The target is an autophagy-related protein from Poaceae, the grasses.

Target sequence: MAKTSSFKLEHPLEKRQSEANRIREKYPDRIPVIVEKAERSDIPDIDKKKYLVPADLTVGQFVYVVRKRIKLSAEKAIFIFVKNTLPPTAALMSSIYEENKDEDGFLYMTYSGENTFGVL

Starting nanobody, numbered sequentially along the chain: EVQLVESGGGVVQPGGSLRLSCAASGFTLSDYLMAWYRQAAGIERELIASIFDDGPTFYVDSVKGRFTISRDNSENTMYLQMNSLRAEDTGLYYCARLGLEPGDDHYWGQGTLVTVSS

Predicted structure:
Amino acid sequence: MAKTSSFKLEHPLEKRQSEANRIREKYPDRIPVIVEKAERSDIPDIDKKKYLVPADLTVGQFVYVVRKRIKLSAEKAIFIFVKNTLPPTAALMSSIYEENKDEDGFLYMTYSGENTFGVL
Amino acid sequence: EVQLVESGGGVVQPGGSLRLSCAASGFTLSDYLMAWYRQAAGIERELIASIFDDGPTFYVDSVKGRFTISRDNSENTMYLQMNSLRAEDTGLYYCARLGLEPGDDHYWGQGTLVTVSS
């Protein structure tokens, strides 16, 4: 059983929905994203988990942003998952959002230092 | 006090080349996700290329292989080298510093006009 997001544990659904709606109304060209560390990864913690990501950025570009935010050494790998699956790096964040957004209106992404979901 | 000043636009024939510059002040360019956007008449701005520090560069398919984004950190300046220009490349080219957090707005230059015509 996958662990529930700490952002979801800290904030009731109604408040998360209200916030995501306000973001989408005020910034229609941005995607509200929650980025959290996978429970058992030894990769560094991220200092901010809430992002307003330009809709026309690729997944690969956003992965690089996360890499820099956690100050990950260049030789170390990072993997970012949506619903326990690695999204294509060439996909647009807007496409990932529309297909995978939560009922609260946020896109949830989990990062890890290893591909812990094994063989696809 | 964040400022982005584009230059290098002009009139060029199809197949020609131009190099755009974006001089940044008030911040260190390599600390931010930087992008070039293009706006043709009657169309919303579209991202065409982006760069973040020494990370990978990204291009939309319509410019891949023809345009090259780069930066010079000592000059705090971003560039866009545009080769094999086509009529559909005509438009205003904006340099942008992209915001990624609540309260962190995008910053835009004034734009530099590129006209590709015979």
């Amino acid at each position: 059983m996958a662990k529930t997001s700490s952002f979801k544990l800290e904030h009731p659904l109604e408040k998360r929905q209200s916030e995501a709606n306000r973001i989408r109304e005020k910034y229609p060209d941005r995607i509200p994203v929650i980025v959290e560390k996978a429970e058992r990864s030894d990769i560094p913690d991220i200092d901010k988990k809430k992002y307003l990501v330009p809709a026309d950025l690729t997944v690969g570009q956003f992965v690089y942003v996360v890499r820099k935010r956690i100050k990950l050494s260049a030789e170390k790998a990072i993997f970012i998952f949506v619903k326990n699956t690695l999204p294509p790096t060439a996909a647009l964040m807007s496409s990932i959002y529309e297909e995978n957004k939560d009922e609260d209106g946020f896109l949830y992404m989990t990062y890890s230092g290893e591909n812990t979901f094994g063989v696809l | 006090e964040v400022q982005l000043v584009e230059s290098g636009g002009g009139v060029v024939q199809p197949g020609g080349s131009l190099r755009l510059s974006c001089a940044a002040s008030g911040f260190t360019l390599s600390d931010y996700l930087m992008a070039w956007y293009r706006q043709a008449a009657g169309i919303e701005r579209e991202l065409i290329a982006s760069i973040f520090d020494d990370g990978p560069t990204f291009y939309v398919d319509s410019v891949k292989g023809r345009f090259t984004i780069s930066r010079d950190n000592s000059e705090n300046t971003m560039y866009l080298q545009m080769n094999s220009l086509r009529a559909e490349d005509t438009g205003l080219y904006y340099c942008a510093r992209l915001g990624l957090e609540p309260g962190d707005d995008h910053y835009w230059g004034q734009g530099t006009l590129v006209t590709v015509s015979s």

The structures and the effects on binding described here are all computed predictions, not measurements.

The first design makes P56V in CDR2, which seems inconsequential for predicted binding. Valine rests against target Tyr64 just as proline does, so either small nonpolar side chain appears to serve. Elsewhere the binder gains some contacts, including a hydrogen bond from Tyr37 to target Asp56, and gives up packing on target Leu57 and Lys68. The starting nanobody remains the incumbent.

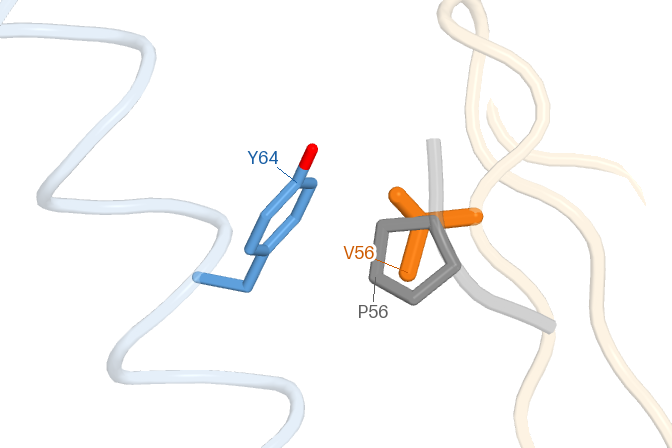
P56V beside target Tyr64, with the old binder laid onto the new pose, the old side chain gray, the new one orange and the target blue. These views use one predicted model apiece and draw its polar contacts as dashes; the text goes by what most predictions agree on, which may be fewer bonds.

What L98V plus L100D does to modelled binding is weaken it severely. In the incumbent's CDR3, both leucines lie against target Pro54, and Leu100 also meets target Val65 and forms a backbone hydrogen bond with target Leu52. The variant has no reliable pose. Burying a carboxylate in that nonpolar patch is a plausible cause, though the shorter side chain at 98 could contribute.

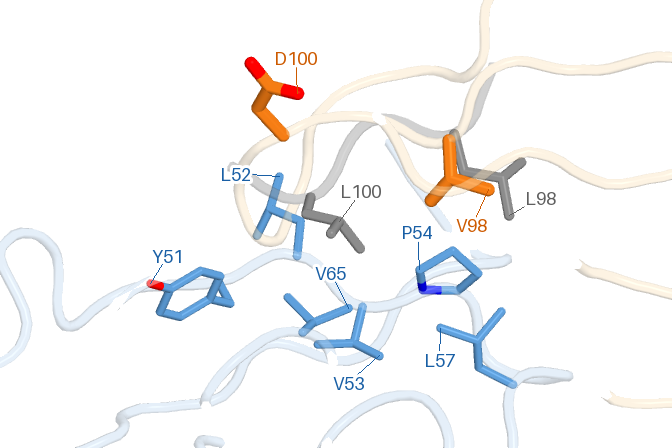
L98V and L100D laid onto the earlier pose, near target Leu52, Pro54 and Val65.

F52Y with G55L, both in CDR2, weakens predicted binding. Binder Phe52 sits against target Tyr64, Val65 and Lys68, whereas tyrosine keeps only the latter two. The new Leu55 leans on Tyr64, which glycine only grazes, but binder Asp54 loses its hydrogen bond to that residue. The added bulk may disturb how the loop fits around the ring.

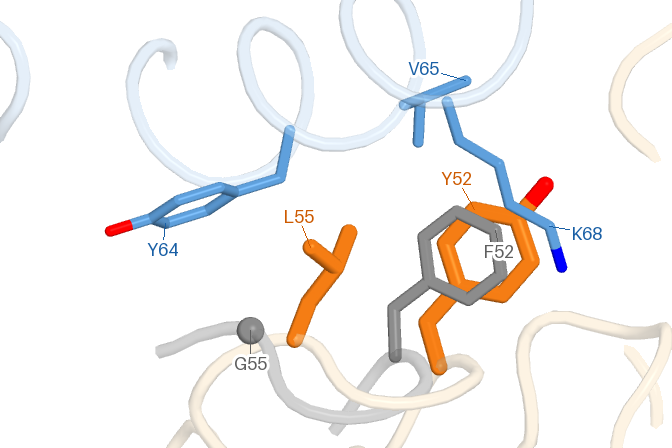
F52Y and G55L with target Tyr64, Val65 and Lys68.

So here's the deal with the S30G design: it is expected to bind about the same. Neither serine nor glycine at this CDR1 position makes a lasting target contact. Binder Pro56 and Phe58 pick up contacts with target Gln61 and Asp56, respectively, without an overall gain, so the edit is dropped.

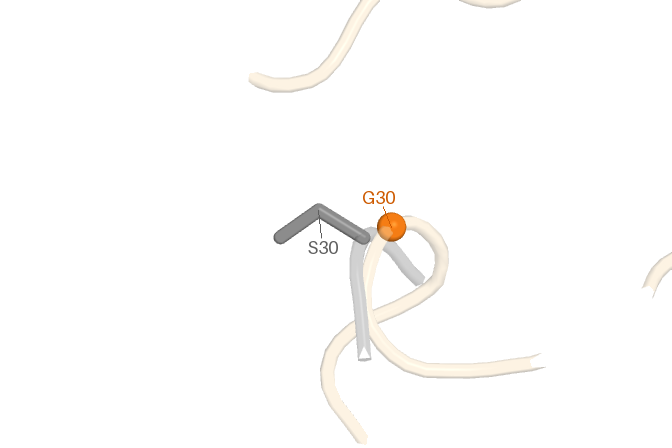
S30G, with no target residue close enough to draw.

Placed in the incumbent, L100F and D104G seem unfavorable to predicted binding. Phe100 keeps the backbone bond to target Leu52 and extends its packing to target Val53 and Leu57. Gly104, however, loses the backbone hydrogen bond that aspartate makes to target Arg30, and may loosen the loop. Either edit could be responsible, and the wider hydrophobic contact does not rescue the pair.

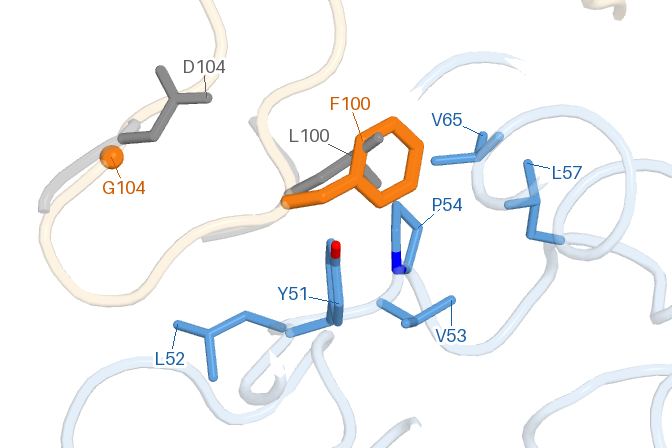
L100F and D104G, with target Leu52, Val53, Pro54, Leu57 and Val65.

What G55V does to computed binding is weaken it drastically. Binder Gly55 only brushes target Tyr64, yet with valine there the complex cannot be placed with confidence. Contacts alone don't explain this. Glycine often allows tight turns that a branched residue resists, so CDR2 may need it for shape, which would also fit the setback involving G55L.

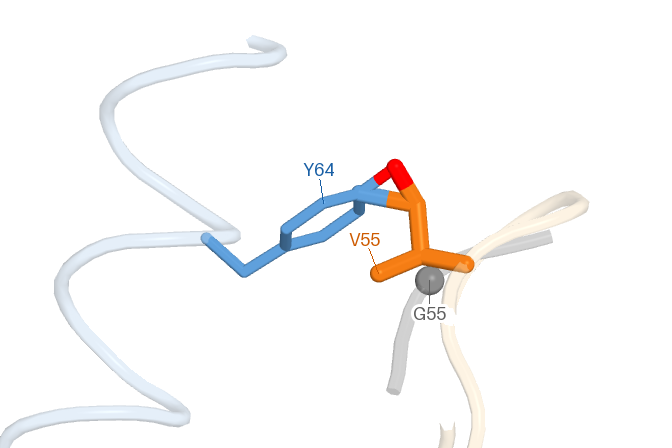
G55V next to target Tyr64.

G99A, in CDR3, improves predicted binding, and this design becomes the incumbent. Alanine, like glycine, only skims target Arg30, Leu52 and Pro54, and binder Leu100 actually loses its packing on Pro54. The contacts therefore offer no clear reason. One possibility is that the methyl group restrains the loop while taking up little room.

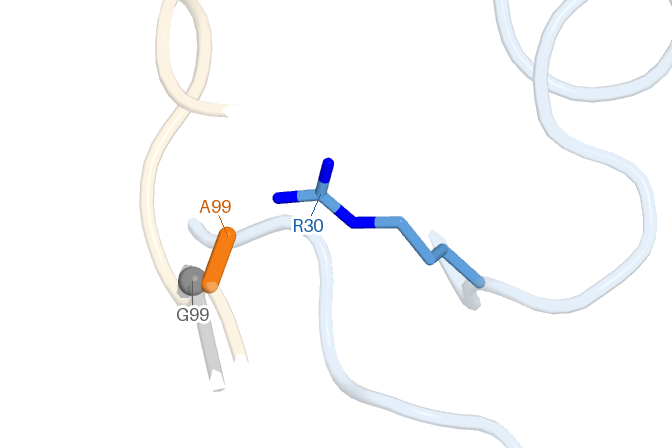
G99A near target Arg30.

Here's the deal with L33F plus F52N: the design is predicted to bind far worse, and no dependable pose emerges. In the incumbent, Leu33 touches target Leu57, while Phe52 covers Gln61, Tyr64 and Val65 on the target helix. A small polar asparagine probably cannot replace that ring, although crowding from the larger residue at 33 is also possible.

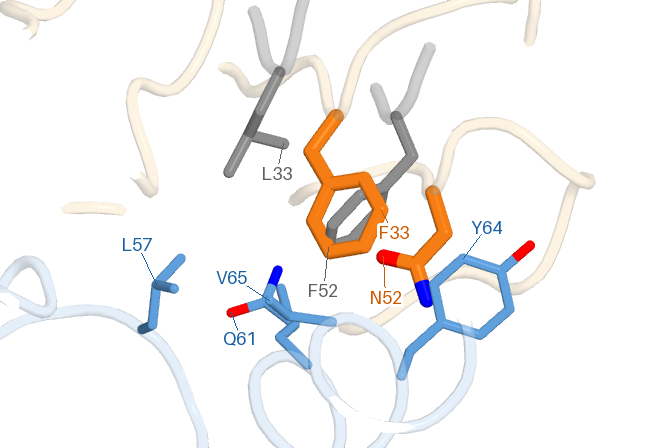
L33F and F52N with target Leu57, Gln61, Tyr64 and Val65.

It seems that S50E and F58Y together are highly unfavorable to modelled binding, leaving the pose uncertain. Both original residues engage target Gln61, Ser50 through a hydrogen bond and Phe58 through packing. A longer, charged glutamate and an added hydroxyl may not fit around that glutamine, but their effects cannot be separated.

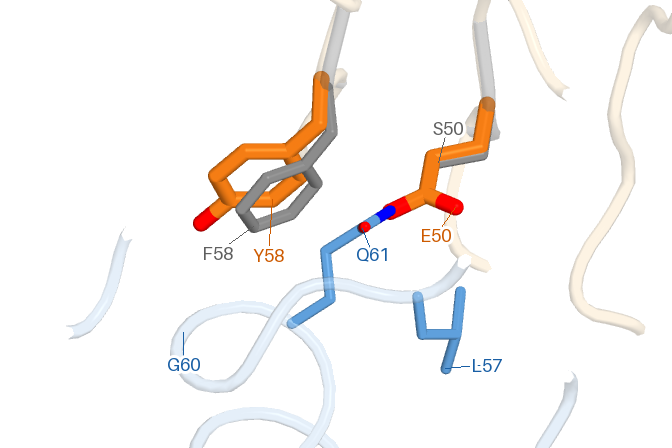
S50E and F58Y laid onto the earlier pose, beside target Leu57, Gly60 and Gln61.

What D105E does to predicted binding is leave it about as it is. Binder Asp105 lies at the fringe of target Tyr27 and Arg30, and glutamate finds no steady partner here. Binder Glu101 also loses its packing and salt bridge with target Lys48 at little apparent cost, suggesting that this charge pair is dispensable. The incumbent stays.

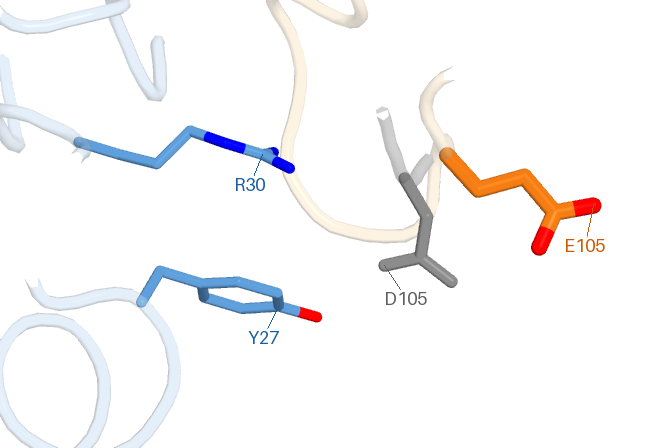
D105E with target Tyr27 and Arg30.

P102G with D105N weakens computed binding. Binder Pro102 nestles against target Lys50 and Leu52, packing that glycine cannot supply, and Asn105 makes no persistent contact. New contacts from binder Tyr37 to target Asp56 do not make up the difference. Since position 105 has so little contact to lose, the missing proline ring and its rigidity are the likelier cause.

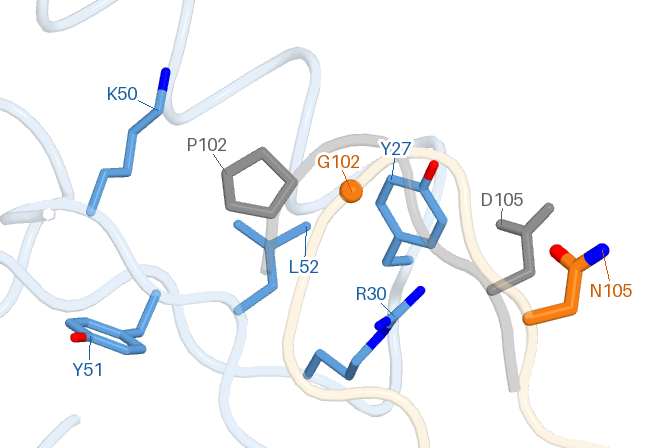
P102G and D105N with target Tyr27, Arg30, Lys50 and Leu52.

The story with L100V plus H106I is that the design is expected to bind much worse. Val100 retains the backbone bond to target Leu52 but packs against target Tyr51 instead of Val65. Ile106 hardly reaches target Arg30, on which histidine rests. Losing both side-chain contacts may explain the drop, even though binder Ala99 gains a backbone hydrogen bond to Arg30.

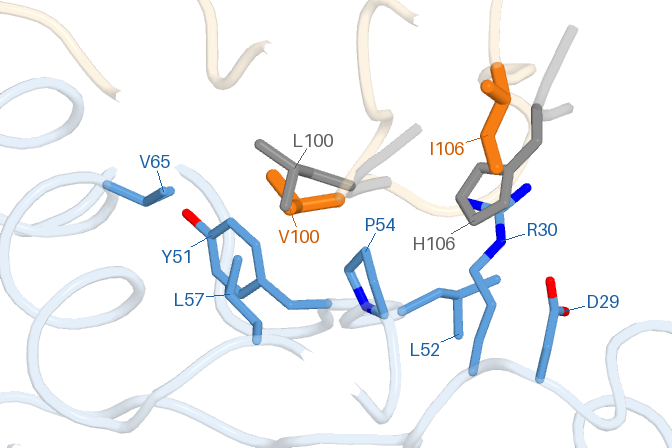
L100V and H106I with target Arg30, Tyr51, Leu52 and Val65.

L100W, P102W and H106D, placed in the incumbent, seem unfavorable to predicted binding. Trp100 touches target Tyr51 as well as Val65, Trp102 spreads beyond proline's footprint to target Glu19, Ile23, Pro32 and Phe106, and binder Asp106 replaces packing on target Arg30 with a salt bridge. These richer contacts don't account for the result. Strain from two bulky rings, or the cost of stripping water from aspartate, might.

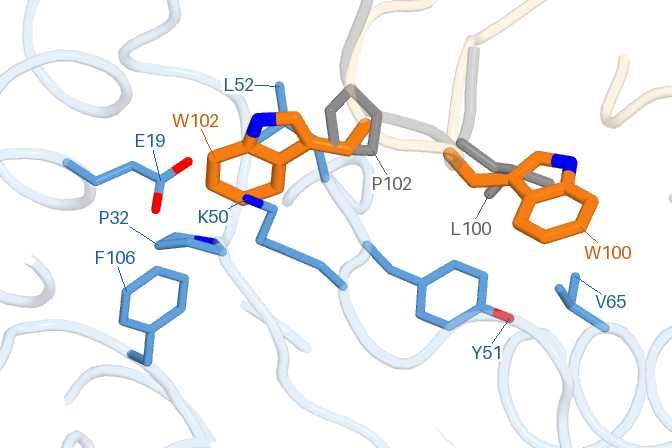
L100W and P102W among target Glu19, Pro32, Tyr51, Val65 and Phe106.

What P56V plus H106I does to modelled binding is strengthen it, so both join G99A in the incumbent. Val56 still packs against target Tyr64, and this time Ile106 holds on to target Arg30. Binder Phe58 also reaches Tyr64, and framework Tyr37 packs against and hydrogen bonds to target Asp56, while binder Leu33 leaves target Leu57. P56V alone makes little difference in the starting nanobody, but neither edit is isolated in this background, so the credit goes to the pair.

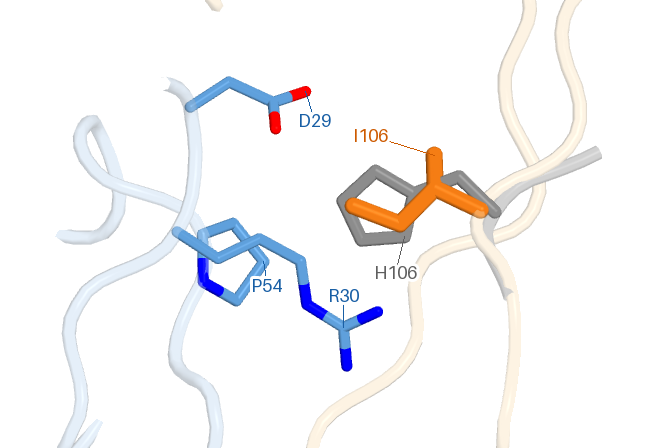
H106I with target Asp29, Arg30 and Pro54.

Combining D53A, F58H and A99D greatly weakens predicted binding, with no trustworthy pose. The edits remove binder Asp53's salt bridge to target Lys68 and put a more polar ring where Phe58 meets target Gln61 and Tyr64. They also add charge at 99, where the incumbent binds target Arg30 through its backbone. Any of these could hurt.

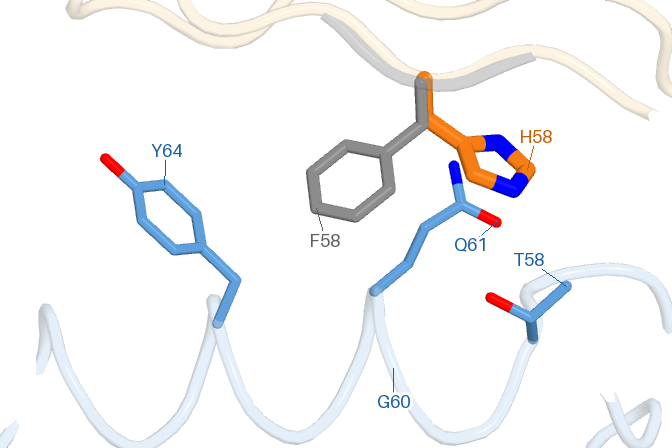
F58H laid onto the earlier pose, near target Thr58, Gly60, Gln61 and Tyr64.

So here's the deal with L98R plus A99G: the design is predicted to bind far worse and finds no settled pose. Arginine brings a long, charged side chain to the spot where Leu98 lies on nonpolar target Pro54. Glycine at 99 undoes an earlier gain, so both edits are plausible contributors.

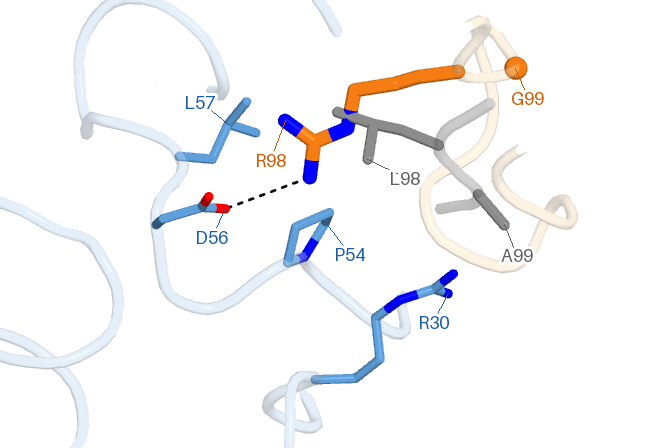
L98R and A99G with target Arg30, Pro54, Asp56 and Leu57.

It seems that D104E, D105E and I106V are together inconsequential for computed binding, and they are not kept. Glu104 preserves the backbone hydrogen bond to target Arg30, and the longer Glu105 reaches a hydrogen bond with target Tyr27. Meanwhile Val106 largely falls away from Arg30, and binder Ala99 loses its bond to it. The gains and losses may simply cancel.

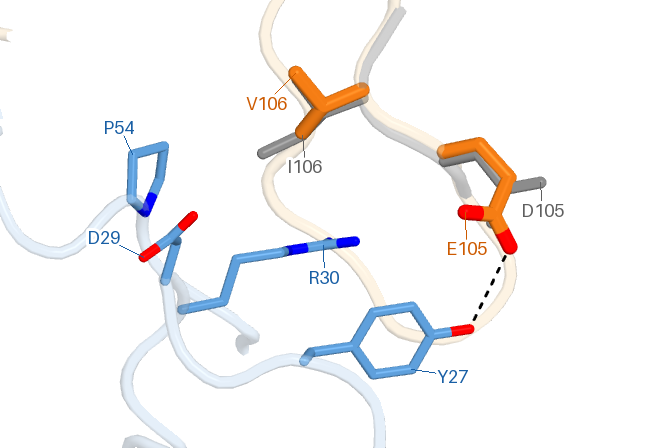
D105E and I106V with target Tyr27, Asp29, Arg30 and Pro54.

What D54Y plus A99W does to predicted binding is weaken it sharply. Binder Asp54 packs against and hydrogen bonds to target Tyr64 and forms a salt bridge with target Lys68; tyrosine trades all that for packing on target Gln61. Trp99 reaches target Tyr27, but the pose shifts, and binder Tyr37 and Ser50 lose their bonds to target Asp56 and Gln61. The large rings probably push the nanobody out of its seat.

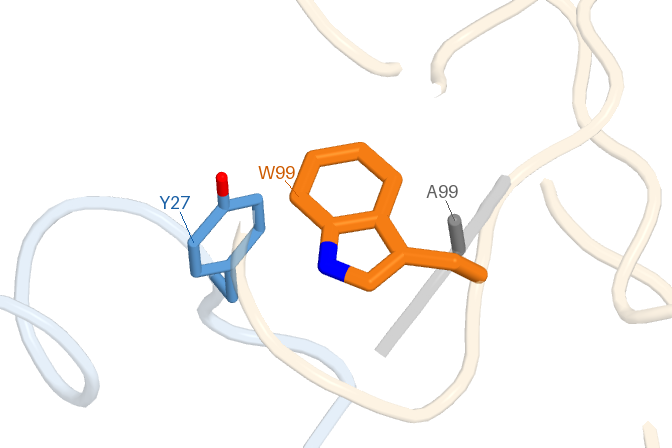
A99W beside target Tyr27, with the old binder laid onto the new pose.

The combination of L100V, E101V and D105E improves modelled binding and becomes the incumbent. Val100 keeps the backbone bond to target Leu52 and swaps target Val53 for Tyr51, while retaining the contact with target Val65 that the earlier Val100 design loses. Val101 gives up salt bridges to target Lys48 and Arg69 but packs against Lys48 and Tyr51, and Glu105 hydrogen bonds to target Tyr27. Nonpolar packing around Tyr51 may be worth more than those charge pairs, though no single edit can be credited.

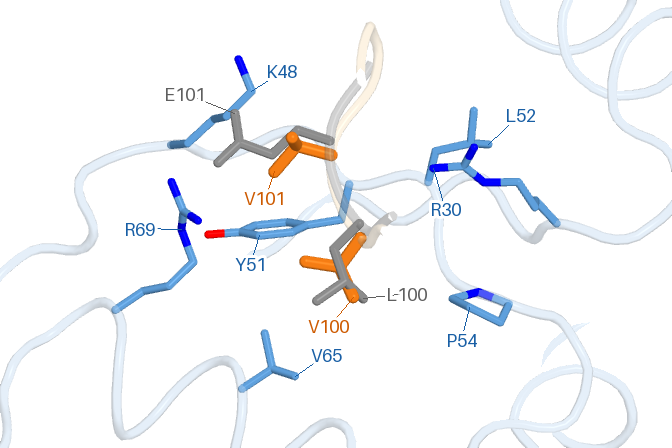
L100V and E101V with target Lys48, Tyr51, Leu52, Val65 and Arg69.

That design is the best overall, carrying P56V, G99A, L100V, E101V, D105E and H106I. It is predicted to bind far better than the starting nanobody, with a confidently modelled interface.

Final sequence: EVQLVESGGGVVQPGGSLRLSCAASGFTLSDYLMAWYRQAAGIERELIASIFDDGVTFYVDSVKGRFTISRDNSENTMYLQMNSLRAEDTGLYYCARLAVVPGDEIYWGQGTLVTVSS

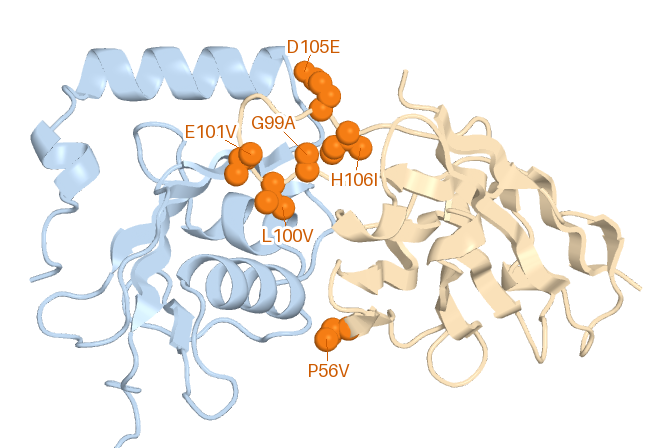
The whole final complex, with the target pale blue, the binder pale orange and side chains that differ from the start as orange spheres.

The predictions favor a binder that holds the target helix with CDR2 and the strand around target Leu52 with CDR3. On the helix, binder Phe52, Val56 and Phe58 provide nonpolar cover for target Gln61, Tyr64 and Val65. A small Ser50 hydrogen bonds to Gln61, acidic Asp53 and Asp54 pair with target Lys68, and binder position 55 is best left as glycine. Framework Tyr37 and Leu47 add contacts with target Asp56.

In CDR3, the preference is for modestly sized nonpolar residues: leucine at 98 against target Pro54, alanine at 99, valines at 100 and 101 around target Tyr51, and proline at 102, with the backbone at 100 bonded to target Leu52. Target Arg30 takes hydrogen bonds from the binder backbone at 99, 101 and 104 and packing from Ile106, while binder Glu105 can reach target Tyr27.

The predictions disfavor designs that put charge at binder positions 98 to 100, load CDR3 with large aromatic rings, or make Phe52 and Phe58 more polar, though that evidence comes from combined edits. Extra contacts alone do not ensure better predicted binding, and context matters: L100V and H106I fare badly as a pair in one background, yet both belong to the best design.